# Side chain swaps in a nanobody against a Sphingomonas head-tail joining protein

Target, the head-tail joining protein: MGFSERRRFLVDAGFEEFGEPAEYIDVTAGTKLPVVIRRRDRDEEDRFGNVSIKSRSIIFRVRSWQVRQPQPGDLIEVSGGDLAGLYEVRPDPMLDAKGVWDCPVERRAQ

Starting nanobody (VHH): QVQLVESGGGLVQPGRSLRLSCAASGYTSSIIFMAWYRQAPGKQRELVASILDDGRTNYADSVKGRFTISRDNGKNTVYLQMNSLKPEDTAVYYCNVLLADYWGQGTQVTVSS

The two are predicted to dock like this:
């Protein structure tokens, strides 16, 4: 899969500026690799009562040239910062046109 | 401080069984991911089986149906029941947790007639 060199450069710059170092754990292969993630929040609305009820879902963005195919059940460990902790990838990661995965995640204890 | 101690290896004939054990000590919290890996001479270490704290398991294709991973959550101990052993299962077997930076000595499994 190819991306224009200019588009990848811009994506990499954003991750370098705003990303958090992490480790992606492929539980099927039993491997761990360093990645950079970016947090993106997603809000939901409840239509009843005309009042916006927000529930926050955590999305981790990860470049497809670091993790080719994130899978539900894989783990992401963030070692520092506000996001420090262990997270599980939830159904379904979605790849955008820039080659970046939106990975829904759920924080695990520990 | 943190220790991983593998045991249960040995020399066996093809078609026989072995049961490996691994005790993990020095942890202050529950261990989410435990796994067995193996390394044959001249080859890279490969995952054999893994088990999560919620009971999900995963197996290498070469061992599916023959090997069973299990764990005792109360003791931070993981087991590998190896049935129908083949010569290609010959390797040093290691346990690990979340691919920690340290490994134990491993336990040798040799399958030879």
């Amino acid at each position: 899969m190819g991306f224009s060199e200019r588009r990848r450069f811009l994506v990499d710059a954003g991750f370098e500026e705003f990303g958090e170092p992490a480790e992606y754990i492929d539980v099927t292969a039993g491997t761990k690799l360093p990645v950079v993630i970016r947090r993106r929040d997603r809000d939901e609305e409840d239509r009843f009562g005309n009042v916006s009820i927000k529930s926050r879902s955590i999305i981790f963005r990860v470049r497809s040239w670091q993790v080719r195919q994130p899978q539900p059940g894989d783990l992401i460990e963030v070692s520092g910062g506000d996001l420090a902790g262990l997270y599980e990838v939830r159904p379904d990661p979605m790849l955008d046109a820039k080659g970046v995965w939106d990975c829904p995640v759920e924080r695990r204890a520990q | 401080q943190v220790q991983l101690v593998e045991s249960g290896g040995g020399l066996v004939q093809p078609g026989r069984s072995l049961r490996l054990s691994c005790a993990a000590s020095g942890y202050t919290s529950s261990i989410i991911f435990m796994a067995w890996y193996r390394q044959a001479p001249g080859k890279q270490r490969e995952l054999v089986a893994s088990i999560l704290d919620d009971g999900r398991t995963n197996y290498a294709d070469s061992v599916k149906g023959r090997f069973t991973i299990s764990r005792d959550n109360g003791k931070n101990t993981v087991y590998l029941q190896m049935n129908s052993l083949k010569p290609e299962d010959t390797a040093v077997y290691y346990c690990n947790v979340l691919l920690a930076d340290y490994w134990g000595q491993g336990t040798q499994v040799t399958v030879s007639s």

The site consists of target strands and the loop from Val27 to Ala29. It offers hydrophobic side chains (Ile25, Val27, Leu75, Leu86), backbone groups at Gly30 and Lys32, and the charges of Glu77, Glu88 and Arg108.

All structures and outcomes here are computed rather than measured, with a model scoring each interface. Numbering is sequential along each chain and follows no antibody scheme. Every swap is in the nanobody, and each mutant is compared with the parent sequence, meaning the best design up to that point.

## The CDR2 salt bridge and the CDR3 backbone contact

The first mutant combines Arg56Gly in CDR2 with Leu99Phe in CDR3, and it scores far below the parent sequence. Arg56 normally forms a salt bridge with target Glu88, while Leu99 lies along target Gly30, Thr31 and Lys32 and makes a backbone hydrogen bond to that lysine. Glycine cannot make the bridge, and phenylalanine may be too bulky. The mutant has no reliable placement on the target, and the two effects cannot be separated.

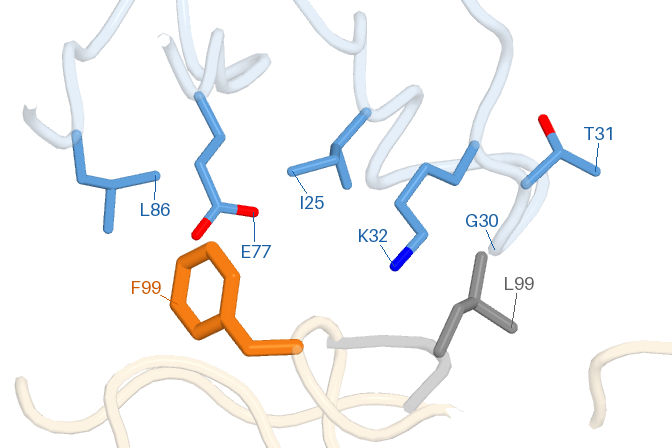
Leu99Phe overlaid on the parent's pose near target Gly30, Thr31 and Lys32, with the old side chain in gray, the new one in orange and target residues in blue. Each close-up shows one of several predicted models, with close polar atoms joined by dashes; some don't hold up in repeat predictions, and the text doesn't count them.

Arg56Gln alone is predicted to destabilize the complex severely, leaving no convincing binding mode. Glutamine is still long and polar but has no charge. This suggests that the pairing with target Glu88 is worth more than any repulsion Arg56 feels from nearby target Arg108.

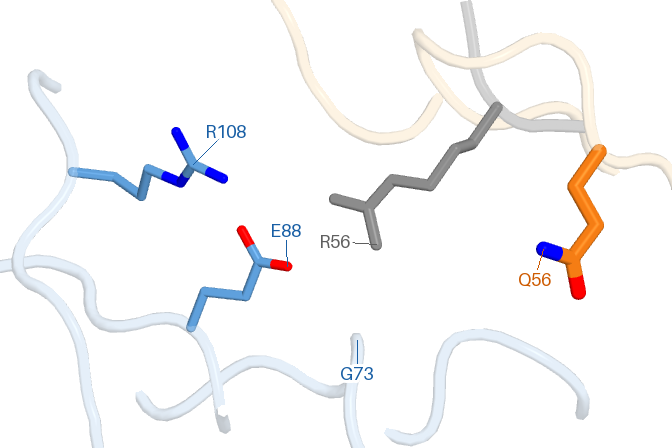
Arg56Gln beside target Gly73, Glu88 and Arg108.

## CDR1, CDR3 and the hydrophobic patch

With Ser29Tyr and Ile31Ser in CDR1 plus Leu99Val in CDR3, computed binding goes up, and all three swaps enter the parent sequence. Ser29 touches only target Gln110, whereas the larger tyrosine also reaches Glu77, Gly85 and Leu86. Val99 keeps the contacts of the leucine, and position 31 has no consistent contact either way. The extra surface covered by Tyr29 is the likeliest source of the gain, although this mutant does not isolate it.

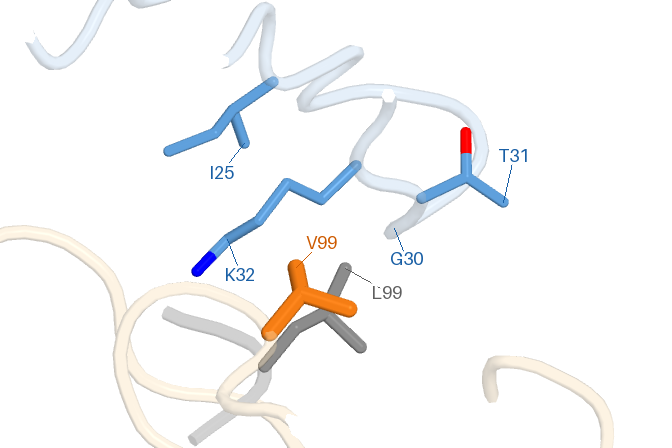
Leu99Val beside target Ile25, Gly30, Thr31 and Lys32.

Phe33Tyr in CDR1 is predicted to stabilize the complex and is carried forward. Phenylalanine rests against target Val27. Tyrosine keeps that contact, adds target Ile25 and Leu75, and hydrogen bonds to the Val27 backbone, so it appears to suit a spot where greasy side chains adjoin a polar main chain. The binder's CDR2 adjusts too: Leu52 now meets target Val27, and Asn58 moves its hydrogen bond from the backbone of target Thr28 to that of Val27.

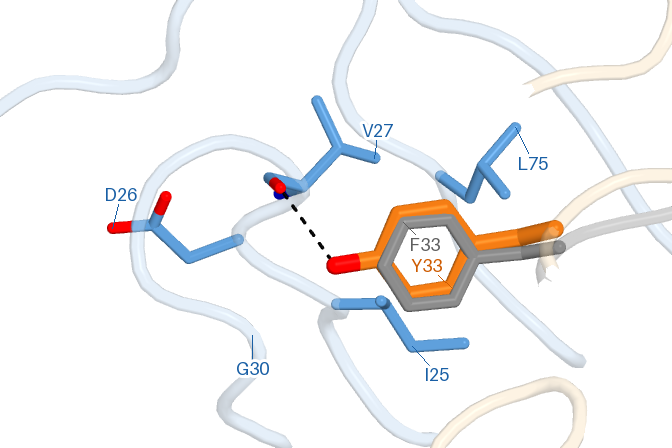
Phe33Tyr among target Ile25, Val27 and Leu75.

Leu98Val in CDR3 sends computed binding sharply down. In the parent sequence, Leu98 sits against target Ile25 and Leu86, but with valine the model cannot settle on a complex. Valine is also hydrophobic, so the probable problem is shape: it is shorter and branches closer to the backbone, and may not reach the patch.

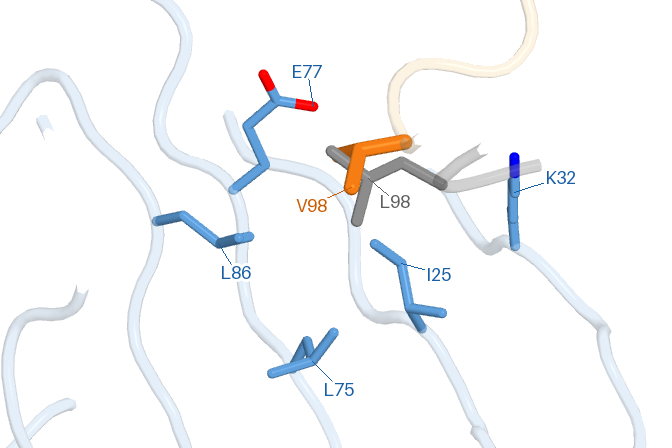
Leu98Val near target Ile25, Leu75 and Leu86.

The triple mutant Tyr29Asn, Tyr33Asn and Arg56Phe is far inferior by the score. It removes the ring lying on target Glu77 and Leu86, as well as the one covering Ile25, Val27 and Leu75. It also removes the arginine, which by now both pairs with target Glu88 and hydrogen bonds to the backbone of Gly73. No dependable structure emerges, and any of these losses could contribute.

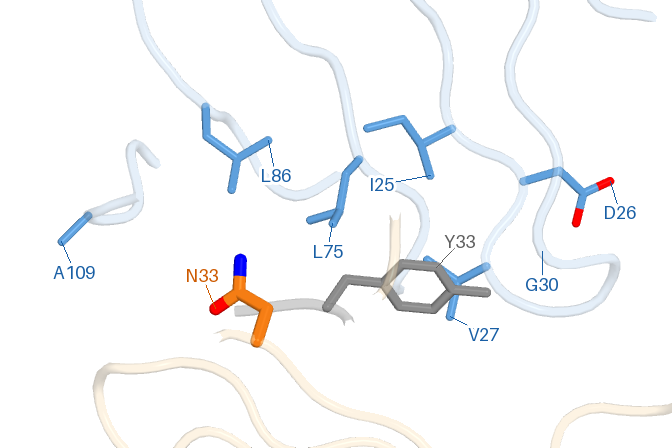
Tyr33Asn with target Ile25, Val27, Leu75 and Leu86.

Tyr33Lys, as a single swap, scores far below the parent sequence and leaves the nanobody's position uncertain. Lysine can donate hydrogen bonds, but its flexible chain is probably a poor substitute for a flat ring against target Ile25, Val27 and Leu75. It would also bring a charge into hydrophobic surroundings.

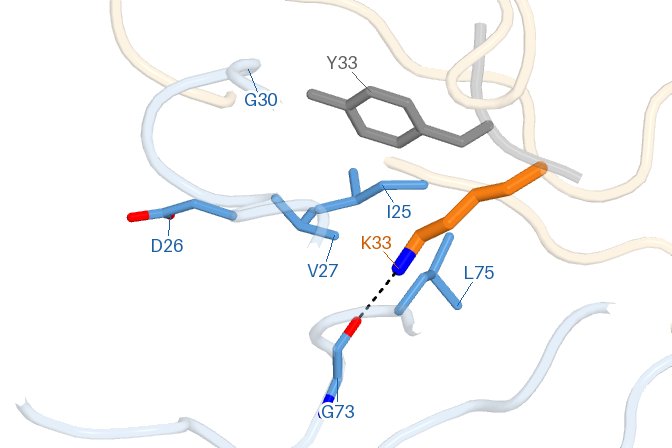
Lysine in place of binder Tyr33, near target Ile25, Val27 and Leu75.

Together, Ile32Val, Leu98His and Asp101Gln are predicted to destabilize the complex greatly. The binder's Ile32 in CDR1 contacts target Leu86 and Arg108, and its Leu98 contacts Ile25 and Leu86, while Asp101 in CDR3 only grazes target Lys32. Shortening one hydrophobic side chain and making the other polar plausibly loosens the packing around Leu86, but there is no trustworthy mutant structure to confirm this.

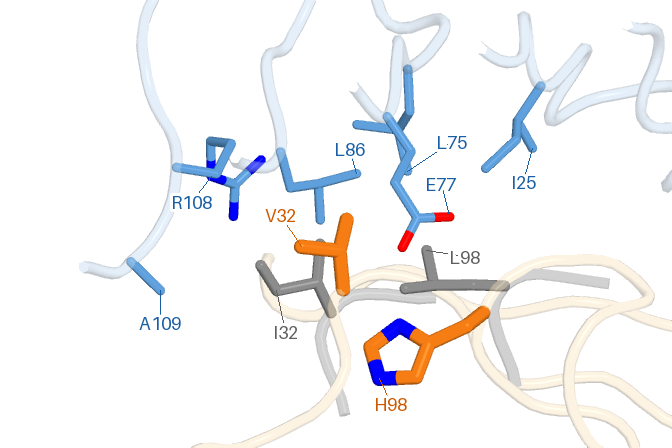
Leu98His and Ile32Val overlaid on the parent's pose, with target Ile25, Leu86 and Arg108.

Computed binding also falls steeply with Tyr29Gly, Tyr33Phe and Asn58Gly, and no clear docking remains. The swaps remove the ring at position 29 and the groups through which residues 33 and 58 hydrogen bond to the target Val27 backbone. Earlier designs dock with Phe33, so that swap is unlikely to explain everything. The glycines may add unwanted loop flexibility as well as costing contacts.

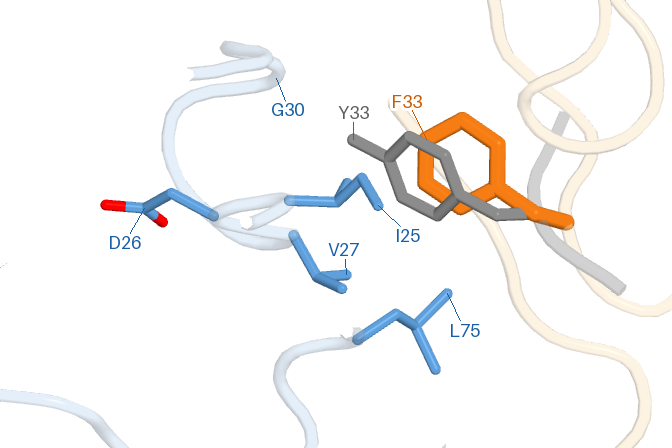
Tyr33Phe next to target Ile25, Val27 and Leu75.

Val99His in CDR3 is much inferior by the score. Valine follows the target from Gly30 to Lys32 and makes a backbone hydrogen bond to Lys32, whereas the histidine mutant cannot be placed with confidence. A backbone bond still needs a side chain that fits beside it. Since leucine and valine are both accommodated, and histidine and phenylalanine both occur in poorly scoring mutants, this position seems to prefer an aliphatic group to a ring.

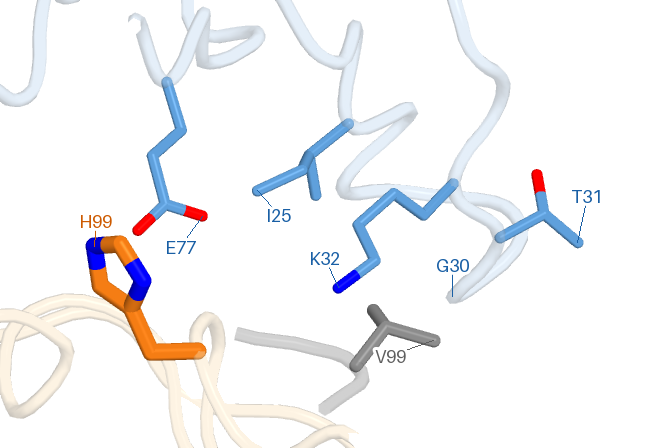
Val99His superimposed on the parent's pose beside target Gly30, Thr31 and Lys32.

## Around the target loop and the interface rim

A mutant with Thr28Ser in CDR1 and Ser50Gln and Asn58Phe in CDR2 scores far below the parent sequence, with no credible arrangement of the chains. In the parent, binder Thr28 touches target Gln110, and both Ser50 and Asn58 hydrogen bond to the target Val27 backbone. Phenylalanine's side chain cannot make that bond, and glutamine may be too long for the space serine occupies.

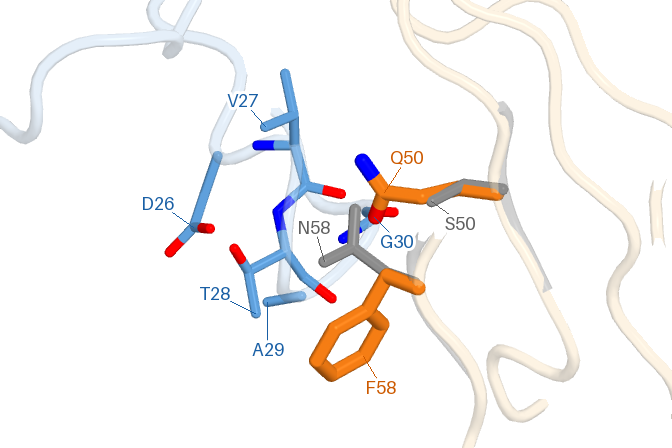
Asn58Phe and Ser50Gln overlaid on the parent's pose along target Asp26 to Gly30.

Pairing Thr28Ser with Asn58Tyr gives a design that is superior by the score and becomes the parent sequence. Tyr58 gives up the asparagine's hydrogen bond and lies against target Val27 and Thr28. Binder residue 28 loses its contact with target Gln110, while Tyr29 gains one with target Ala109. The new packing may outweigh the losses. Because Ser28 and a ring at 58 are acceptable here, suspicion for the previous result falls mainly on Ser50Gln.

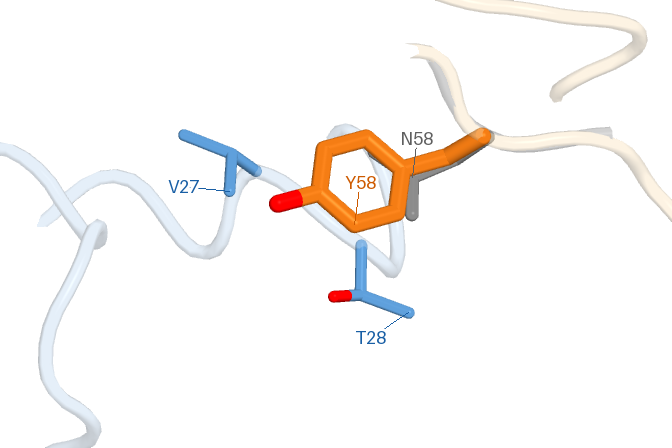
Asn58Tyr beside target Val27 and Thr28.

Ala100Ser in CDR3 leaves computed binding essentially unchanged and is not kept. Both residues merely brush target Lys32, so the added hydroxyl apparently finds no useful partner.

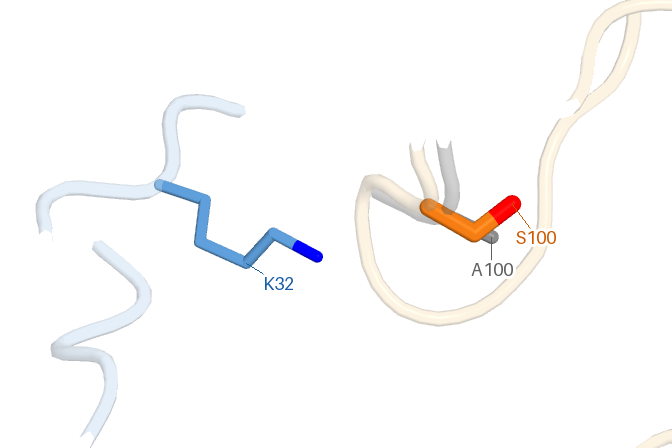
Ala100Ser near target Lys32.

The reversal Ser28Thr scores about level with the parent sequence, which retains serine. Neither side chain holds a lasting target contact in this comparison, suggesting that the choice between them matters little.

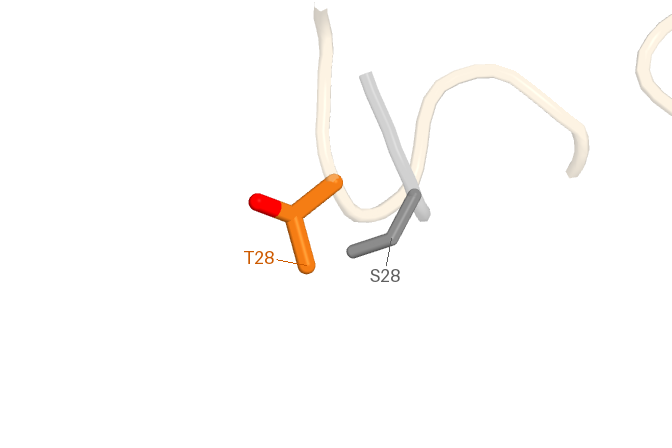
Ser28Thr, with no target residue close enough to be drawn.

Tyr58Asn with Ala100Ser makes no appreciable difference to the score, so the parent sequence stays. Asn58 still touches target Thr28 but lacks the tyrosine's contact with Val27, and Ser100 remains at the fringe of target Lys32. Thus neither reversal, at 28 or at 58, clearly undoes the earlier gain. The contacts do not explain this, and Tyr58 cannot take sole credit.

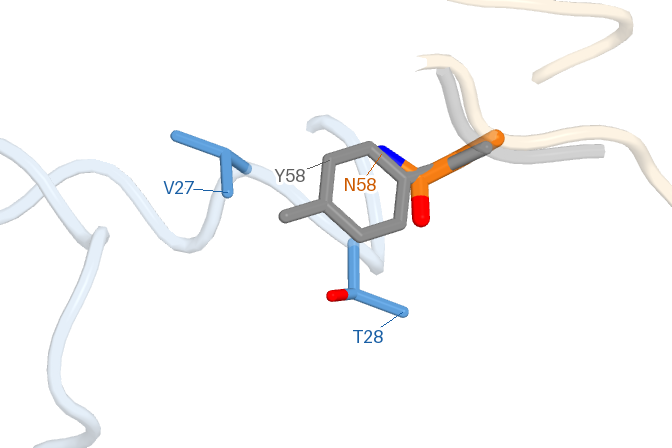
Tyr58Asn next to target Val27 and Thr28.

Ser50Ile is predicted to destabilize the complex strongly. The serine's hydrogen bond to the target Val27 backbone disappears, and the nanobody docks differently, with Ile50 only skimming target Ile25 and Leu86. A branched, nonpolar side chain probably cannot fit against the loop, and it offers nothing to replace the bond.

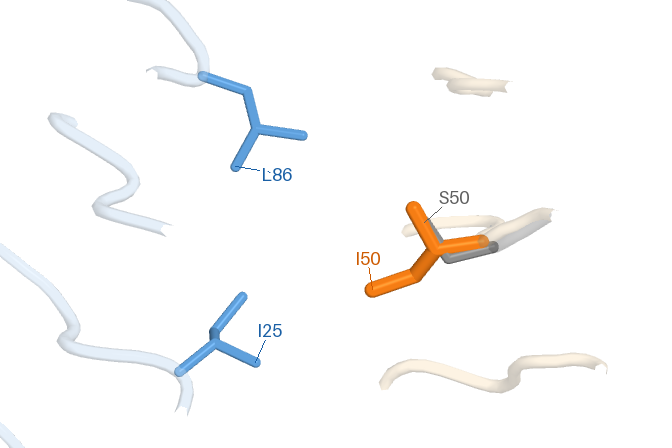
Ser50Ile near target Ile25 and Leu86, with the parent nanobody overlaid on the mutant's pose.

Combining Tyr29Phe, Leu52Ile and Tyr58Phe drives computed binding far down and leaves the complex ill defined. In the parent sequence, Tyr29 now hydrogen bonds to target Glu77, which phenylalanine cannot do. Leu52 and Tyr58 both lean on target Val27, so altered branching at one and a missing hydroxyl at the other may matter too. Even conservative swaps can be costly in combination.

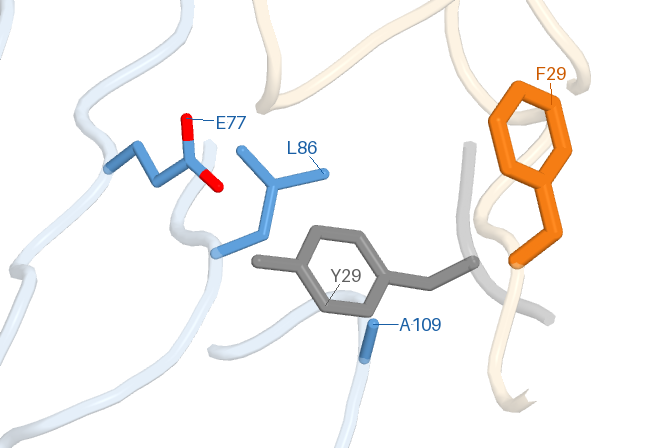
Tyr29Phe overlaid on the parent's pose with target Glu77, Leu86 and Ala109.

Tyr29Phe with Ser50Gly is far inferior by the score, and its binding geometry is unresolved. Each swap removes a hydroxyl, one bonded to target Glu77 and the other to the Val27 backbone. Glycine cannot crowd the loop, so lost hydrogen bonding is a reasonable explanation, though neither swap is tested alone.

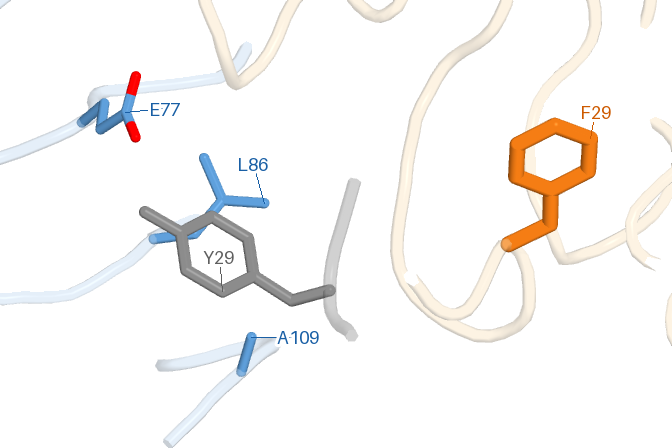
Tyr29Phe from the double mutant, laid onto the parent's pose near target Glu77, Leu86 and Ala109.

## The whole interface

The best design carries Thr28Ser, Ser29Tyr, Ile31Ser, Phe33Tyr, Asn58Tyr and Leu99Val. It scores far above the starting nanobody, and its interface is predicted with moderate confidence.

Final sequence: QVQLVESGGGLVQPGRSLRLSCAASGYSYSSIYMAWYRQAPGKQRELVASILDDGRTYYADSVKGRFTISRDNGKNTVYLQMNSLKPEDTAVYYCNVLVADYWGQGTQVTVSS

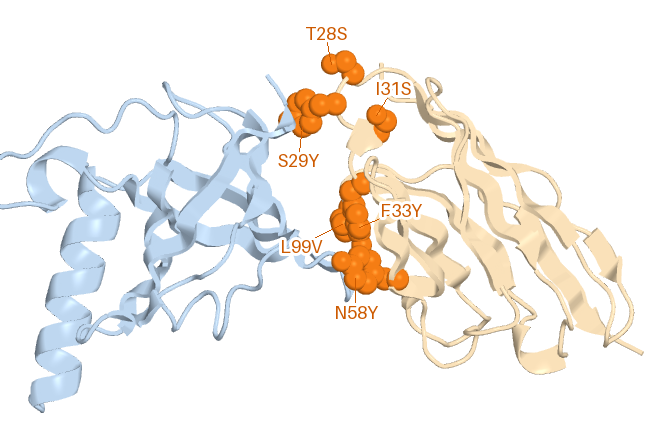
The final complex, with the target in pale blue, the nanobody in pale orange and the side chains that differ from the start as orange spheres.

The predictions favor a binder that covers the target's Ile25, Val27, Leu75 and Leu86 while hydrogen bonding to the neighboring backbone. Single swaps give the clearest support to a hydroxyl-bearing ring at binder position 33, a small polar serine at 50, arginine at 56 facing target Glu88, a full-length leucine at 98 and an aliphatic residue such as valine at 99. Tyr29, which reaches target Glu77 and Leu86, also looks valuable, though its evidence comes only from combined swaps.

There is more freedom at binder positions 28 (serine or threonine), 58 (tyrosine or asparagine) and 100 (alanine or serine). The predictions argue against losing the ring at 33, adding bulk at 50, neutralizing 56, shortening 98 or placing a ring at 99.